Substitutions in a nanobody against a Klebsiella RCK domain

The target was the RCK C-terminal domain of putative transport protein KPN78578_40470 from Klebsiella pneumoniae subsp. pneumoniae.

Target sequence: RFEESSGNGHAHLHTINVRVENPNLNQMAIQDVPMLNNDNIVCSRLKRGELLMVPAPGTLIQAGDLLHLVGRPEDLHNAQLVIGQ

Starting nanobody, numbered sequentially rather than by an antibody scheme: QVQLVESGGGLVQAGDSLRLSCAASGRTDSIVFIGWFRQAPGKERERVASILWNTGSTDYADSVKGRFTISRDNAKRTLYLQMNTLKPEDTAVYYCAAFAAGPGLYWGQGTQVTVSS

All structures and changes in binding described here came from prediction, not measurement.

1. F99→L + L105→S, both in the binder's CDR3, ranked lower than the starting design, which remained the incumbent. F99 had rested in a nonpolar patch formed by the target's helical residues L25, M28, P34, M35 and V82, while L105 had lain against target N24. No reliable binding pose emerged for the variant. Shrinking both side chains probably removed useful packing, but the loss could not be assigned to either one.

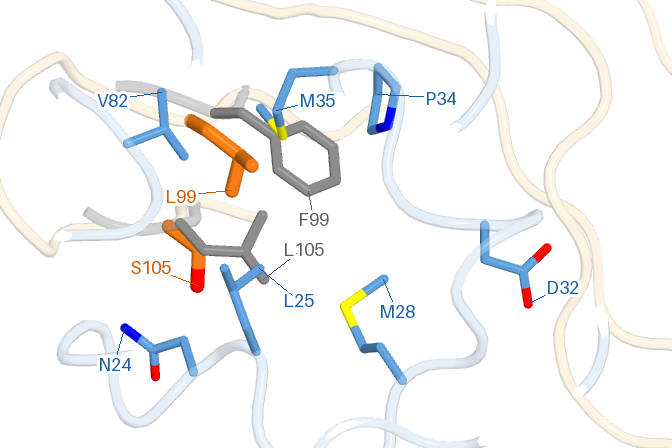
F99→L + L105→S overlaid on the incumbent's pose near target N24, M28 and P34, with old side chains in gray, new ones in orange and target residues in blue. In every panel, a dashed line is a polar contact in that particular model; the discussion ignores those that don't recur across predictions.

2. F33→L + S50→T + F99→I, one substitution in each CDR, ranked about level with the incumbent and was not kept. The pose shifted. Binder residue 33 left target P34 and M35 for N24, and residue 50 exchanged its contact with target P34 for a hydrogen bond to the same asparagine. I99 retained only P34 and V82 of the target patch. The new contacts may have offset the reduced coverage.

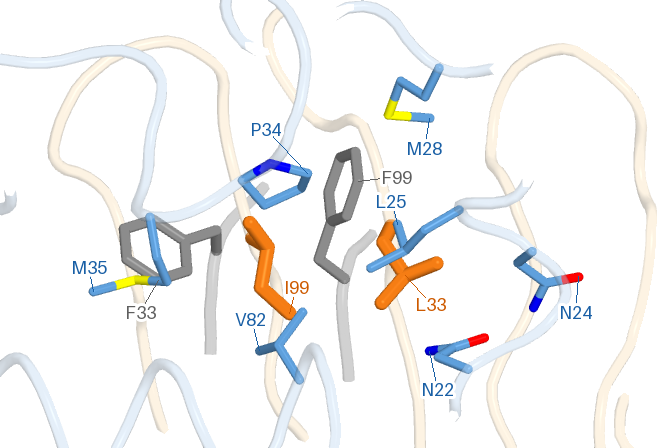
F99→I and F33→L, shown with target N24, P34, M35 and V82.

3. The predicted effect of V32→I + F33→W, in CDR1, was negative. V32 had sat against the target helix bearing N78, L81 and V82, and F33 against target P34 and M35. The variant could not be placed with confidence. Both substitutions added bulk where the surfaces already met, so crowding was a plausible cause, at either position or both.

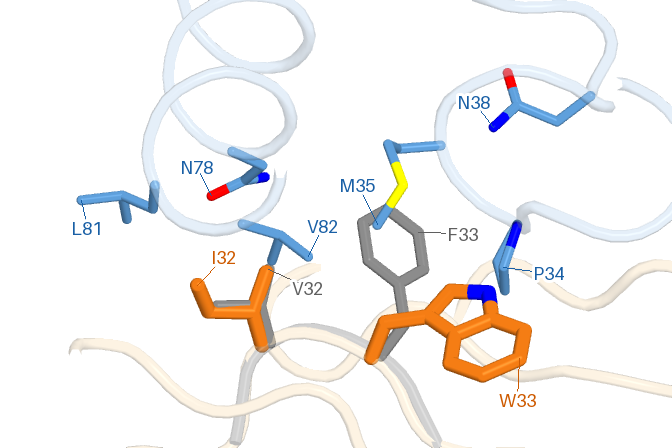
V32→I + F33→W on the incumbent's pose, beside target P34, M35, N78 and V82.

4. F99→M alone left the ranking essentially unchanged, and the incumbent stayed. In a shifted pose, the methionine kept target P34, M35 and V82, lost L25 and M28, and gained V33. Elsewhere, binder F33 reached target L25, binder S50 hydrogen-bonded to target N24, and the backbone of binder G102 bonded to target N38. A flexible hydrophobic side chain apparently could replace the ring, given some rearrangement around it.

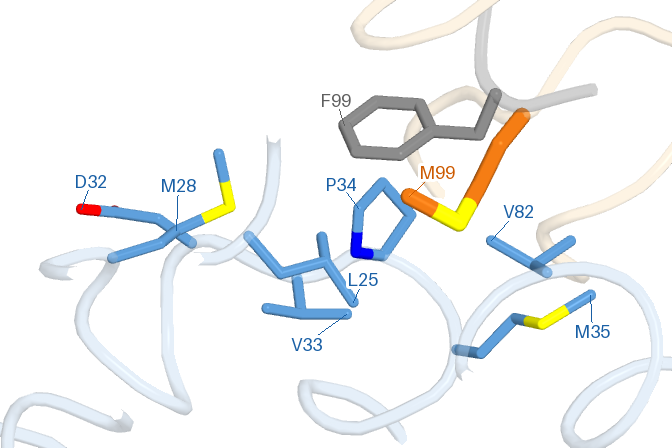
F99→M among target L25, M28, V33, P34, M35 and V82.

5. A101→T + P103→L, in CDR3, ranked lower. A101 had touched target L81, and P103 had touched the target loop residue N22. There was no dependable model of the new contacts. Threonine's branched side chain may have fitted poorly in alanine's place, or losing the proline may have loosened the loop that presented F99.

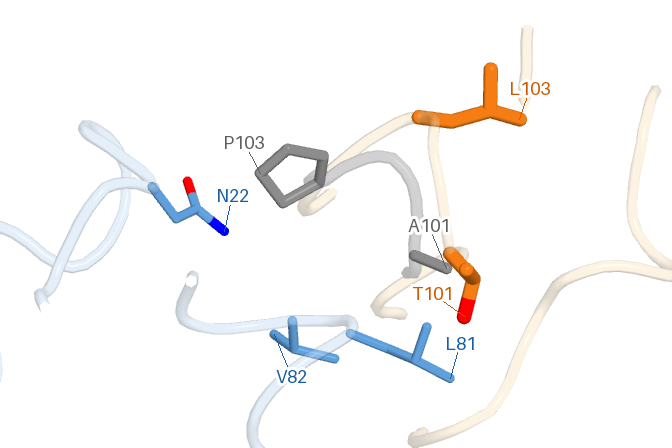
A101→T + P103→L superimposed on the incumbent's pose, with target N22, L81 and V82.

6. F33→Y + L105→T ranked higher and became the incumbent. Both positions kept their partners: Y33 lay against target P34 and M35, and T105 against target N24. The binder's framework residue F37 also gained contact with target M28. Tyrosine preserved the aromatic ring, and each substitution added a hydroxyl that might suit the asparagine-rich border of the patch, but their contributions could not be separated.

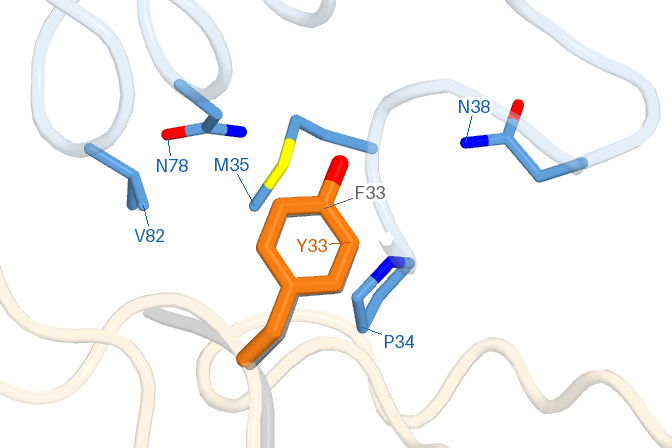
F33→Y next to target P34, M35 and N38.

7. With Y33→P + F99→Y, the design ranked far lower than the new incumbent. Y33 had covered target P34 and M35, while F99 had met target L25, M28, P34 and V82. The prediction did not settle on a pose. Proline removed a ring and constrained the CDR1 backbone, while tyrosine at 99 may have pushed a hydroxyl into nonpolar surroundings. Either could have been costly.

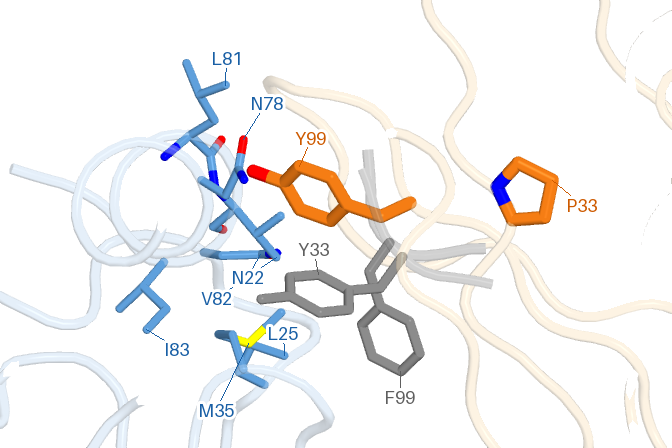
Y33→P + F99→Y placed on the incumbent's pose, near target L25, M35 and V82.

8. Y33→D + N54→F had a strongly negative predicted effect. Y33 had supplied a ring against target P34 and M35, whereas N54, in CDR2, had lacked a consistent partner. No trustworthy complex was obtained. Putting a short, charged side chain against proline and methionine seemed the likelier problem, although the added bulk at 54 could not be excluded.

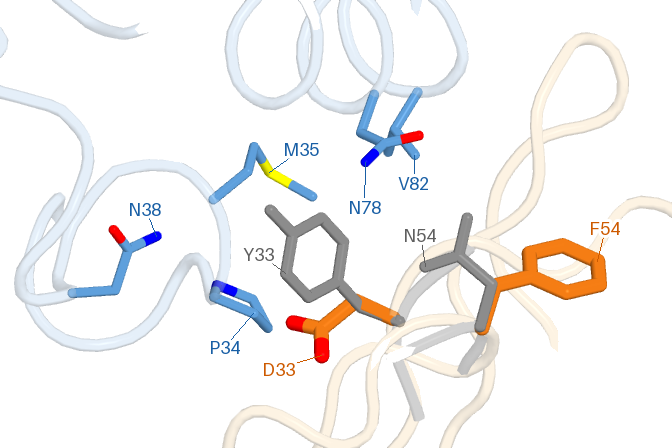
Y33→D + N54→F overlaid on the incumbent's pose, with target P34, M35 and N78.

9. S50→V + T105→L also ranked far lower. S50 had bordered target P34 and T105 had contacted target N24, but their replacements could not be positioned reliably. Leucine had already been accommodated at 105 in the starting design, which cast some suspicion on valine, branched and lacking serine's hydroxyl. This pairing did not isolate it, however.

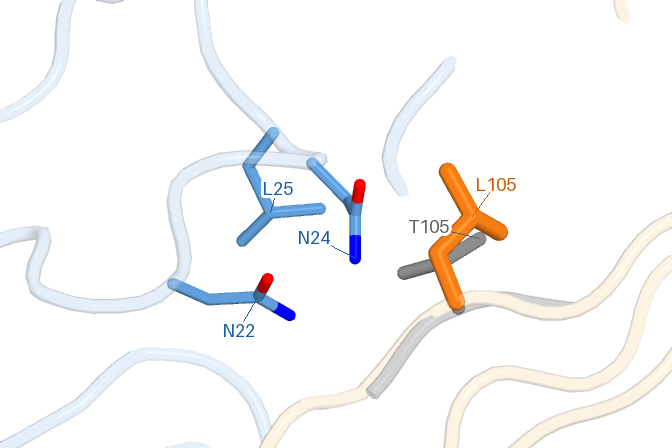
T105→L on the incumbent's pose, beside target N22, N24 and L25.

10. For T105→D alone, the predicted effect was strongly negative. Threonine had rested against target N24, and with aspartate the binder had no well-defined pose. Leucine and threonine had both offered that asparagine an uncharged side chain with some nonpolar surface. A carboxylate is costly to take out of water, which may explain why it fared poorly here.

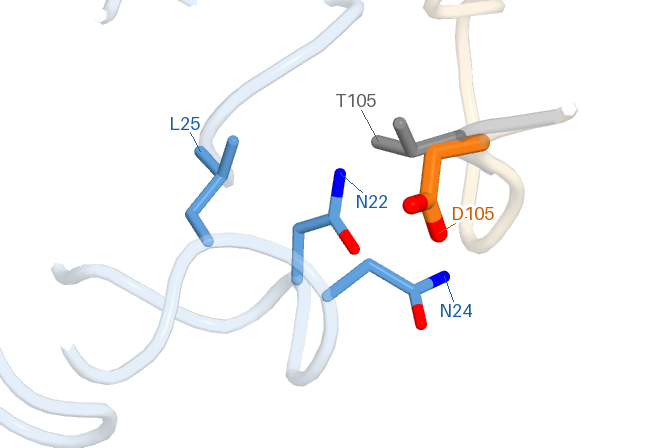
T105→D superimposed on the incumbent's pose, with target N22, N24 and L25.

11. N54→S had a positive predicted effect and was carried forward alongside Y33 and T105. The asparagine had made no persistent contact, and the serine only grazed target N78. A smaller polar residue may have let CDR2 sit more comfortably beside that helix, but so faint a contact did not really explain the gain.

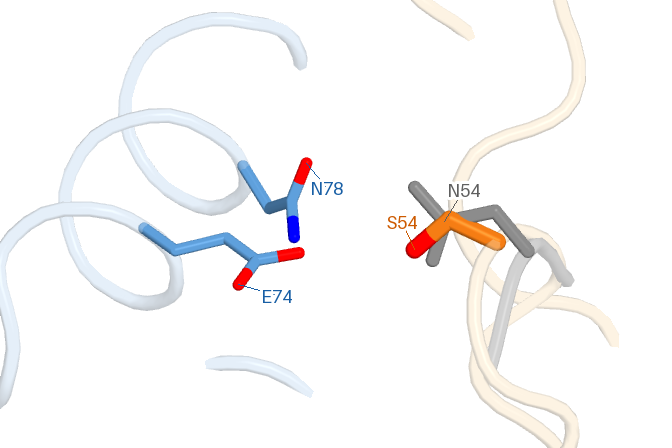
N54→S near target E74 and N78.

12. Y33→L + F99→A + P103→M ranked far lower. In the incumbent, Y33 and F99 had shared target P34 and M35, F99 had also reached target L25, M28 and V82, and P103 had touched target N22 and V82. The variant yielded no credible pose. Removing both rings and the loop's proline probably stripped out much of the central packing, though the individual costs were unknown.

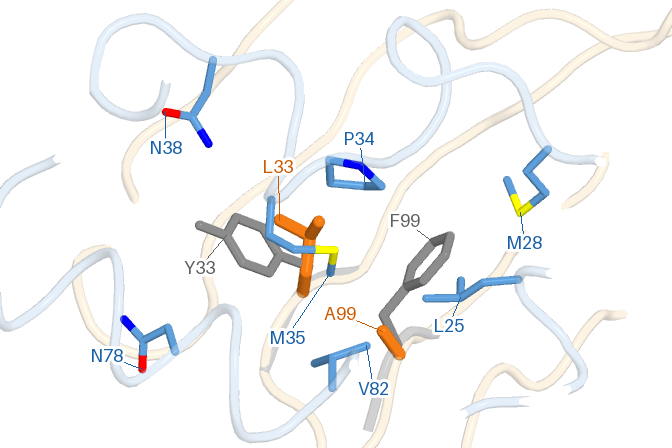
F99→A and Y33→L placed on the incumbent's pose, among target L25, M28, P34, M35 and V82.

13. The predicted effect of D59→Y, in CDR2, was large and negative. D59 had lightly brushed the target loop residues N37 and N38. The variant adopted a different pose, with Y59 against target P23. Since the original contacts were slight, the drop may have reflected the rearranged interface more than the loss of aspartate itself.

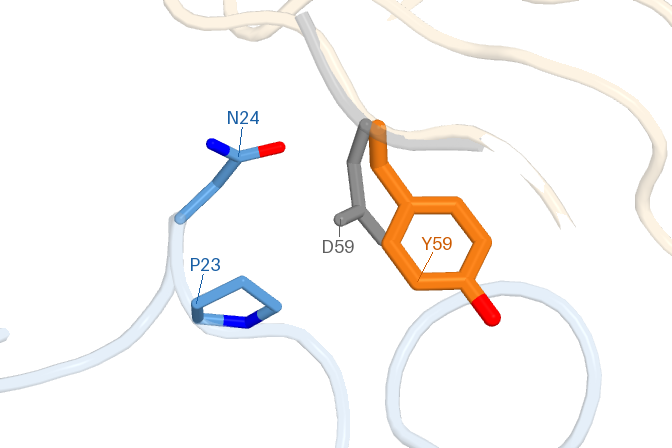
D59→Y near target P23 and N24, with the incumbent overlaid on the new pose.

14. L52→N, also in CDR2, ranked lower. Leucine had made marginal contact with target N78, and asparagine found no steady partner. The side chain became more polar at roughly the same size, but the small change in contacts offered little explanation for the result.

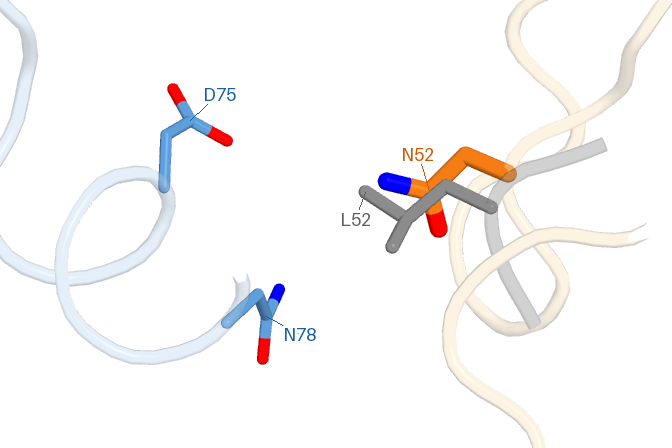
L52→N beside target D75 and N78.

15. L52→N + D59→Y + T105→L ranked far higher, and all three entered the incumbent. N52 had no regular contact, and Y59 skimmed target Q31 and N37, near aspartate's former site. L105 kept the packing against target N24 but gave up a hydrogen bond that T105 had made to target N22. The clearest gains were at the binder's framework residue R47, which now touched target P34 and hydrogen-bonded to both the backbone and side chain of target N37. L52→N and D59→Y had each ranked lower alone against the same incumbent, so their effects appeared to depend on context. The combination may have seated the framework better, but T105→L was never tested alone and could not take sole credit.

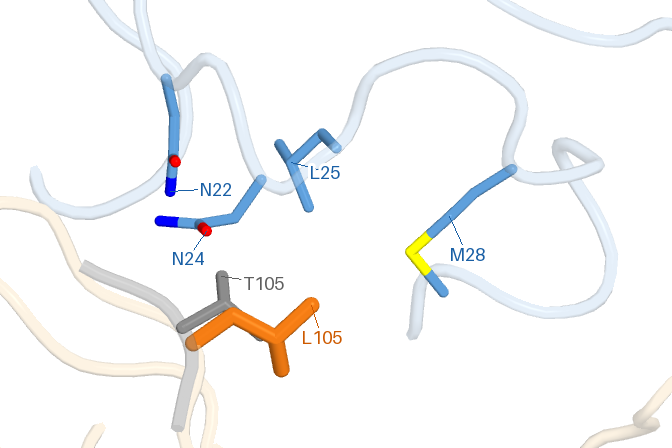
T105→L with target N22, N24, L25 and M28.

16. Y33→F + L105→H had a strongly negative predicted effect. In the new incumbent, Y33 had hydrogen-bonded to target N38 as well as covering P34 and M35, and L105 had leaned on target N24. The variant's placement was uncertain. Phenylalanine could not make that hydrogen bond, and histidine replaced an aliphatic side chain with a polar ring, so both may have contributed.

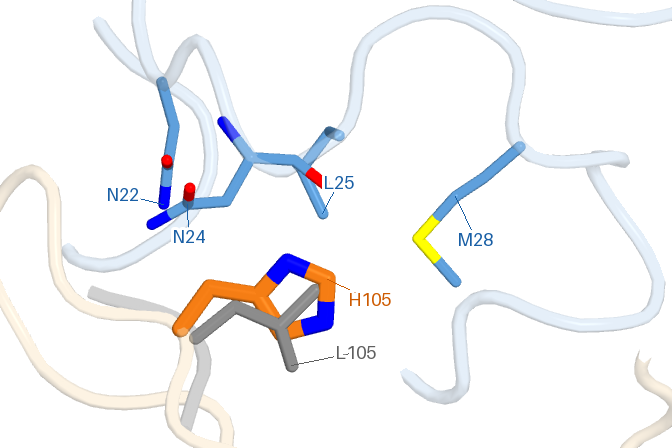
L105→H near target N22, N24, L25 and M28.

17. S57→Y + L105→H ranked far lower as well. S57, in CDR2, had only just reached target N40, while L105 had contacted target N24. Again no reliable complex emerged. Histidine at 105 was common to this design and the previous one, suggesting a poor fit there, but the large tyrosine at 57 remained another possible cause.

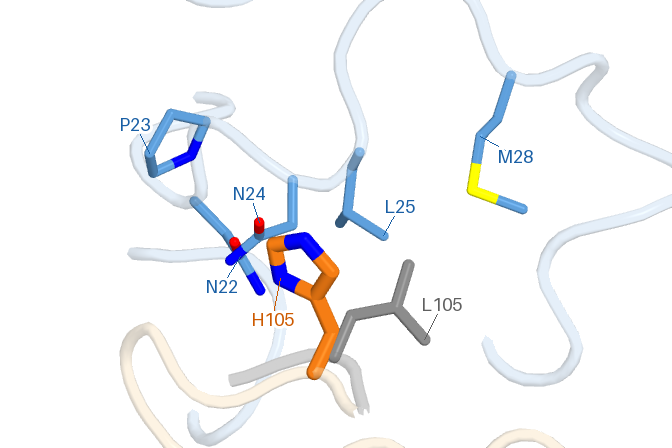
L105→H on the incumbent's pose, beside target N22, P23, N24 and L25.

18. For Y59→T + F99→D, the predicted effect was strongly negative. The binder took a different pose, in which residue 59 left target Q31 and N37 for P23. D99 still touched target P34 and M35 and hydrogen-bonded to the M35 backbone, but the phenylalanine's contacts with target L25, M28 and V82 were gone. A charged group probably suited this patch poorly, although the change at 59 may also have mattered.

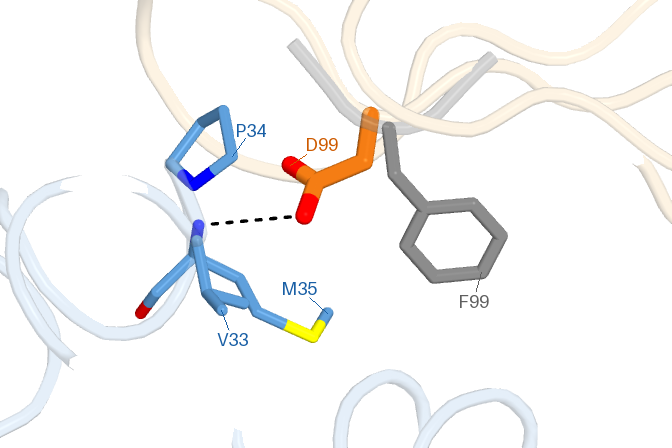
F99→D with target V33, P34 and M35, the incumbent superimposed on the new pose.

The best overall was design 15, which ranked far higher than the start and had a confidently predicted interface. Its net substitutions were F33→Y + L52→N + N54→S + D59→Y, with position 105 back at its original leucine.

Final sequence: QVQLVESGGGLVQAGDSLRLSCAASGRTDSIVYIGWFRQAPGKERERVASINWSTGSTYYADSVKGRFTISRDNAKRTLYLQMNTLKPEDTAVYYCAAFAAGPGLYWGQGTQVTVSS

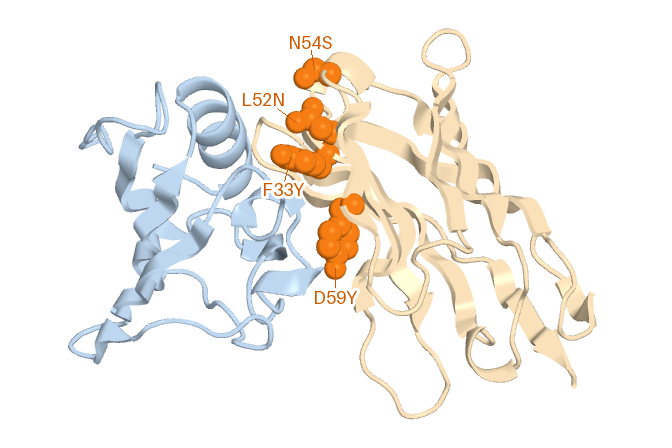
The whole final complex, with the target in pale blue, the binder in pale orange and the side chains that differ from the start as orange spheres.

The predictions favored a binder that covered the target's nonpolar patch of L25, M28, P34, M35 and V82 and made hydrogen bonds around its edge. Binder position 99 suited a large hydrophobic side chain, with phenylalanine retained and methionine about level in the starting background. Tyrosine at binder position 33 combined packing with a hydrogen bond to target N38. The framework also carried part of the modelled interface, although it was never varied: F37 met target M28 and D32, and R47 hydrogen-bonded to target Q31, D32 and N37.

Around that core, the favored binder kept compact V32, A101 and P103, with leucine or threonine at 105 against target N24. In CDR2, the predictions favored serine at 54, but N52 and Y59 only in combination with each other and L105. They argued directly against aspartate at 105. Less certainly, because these came with other substitutions, they argued against histidine at 105, added bulk at 32, 33, 101 or 103 beyond the tyrosine's hydroxyl, and small or charged replacements for the rings at 33 and 99.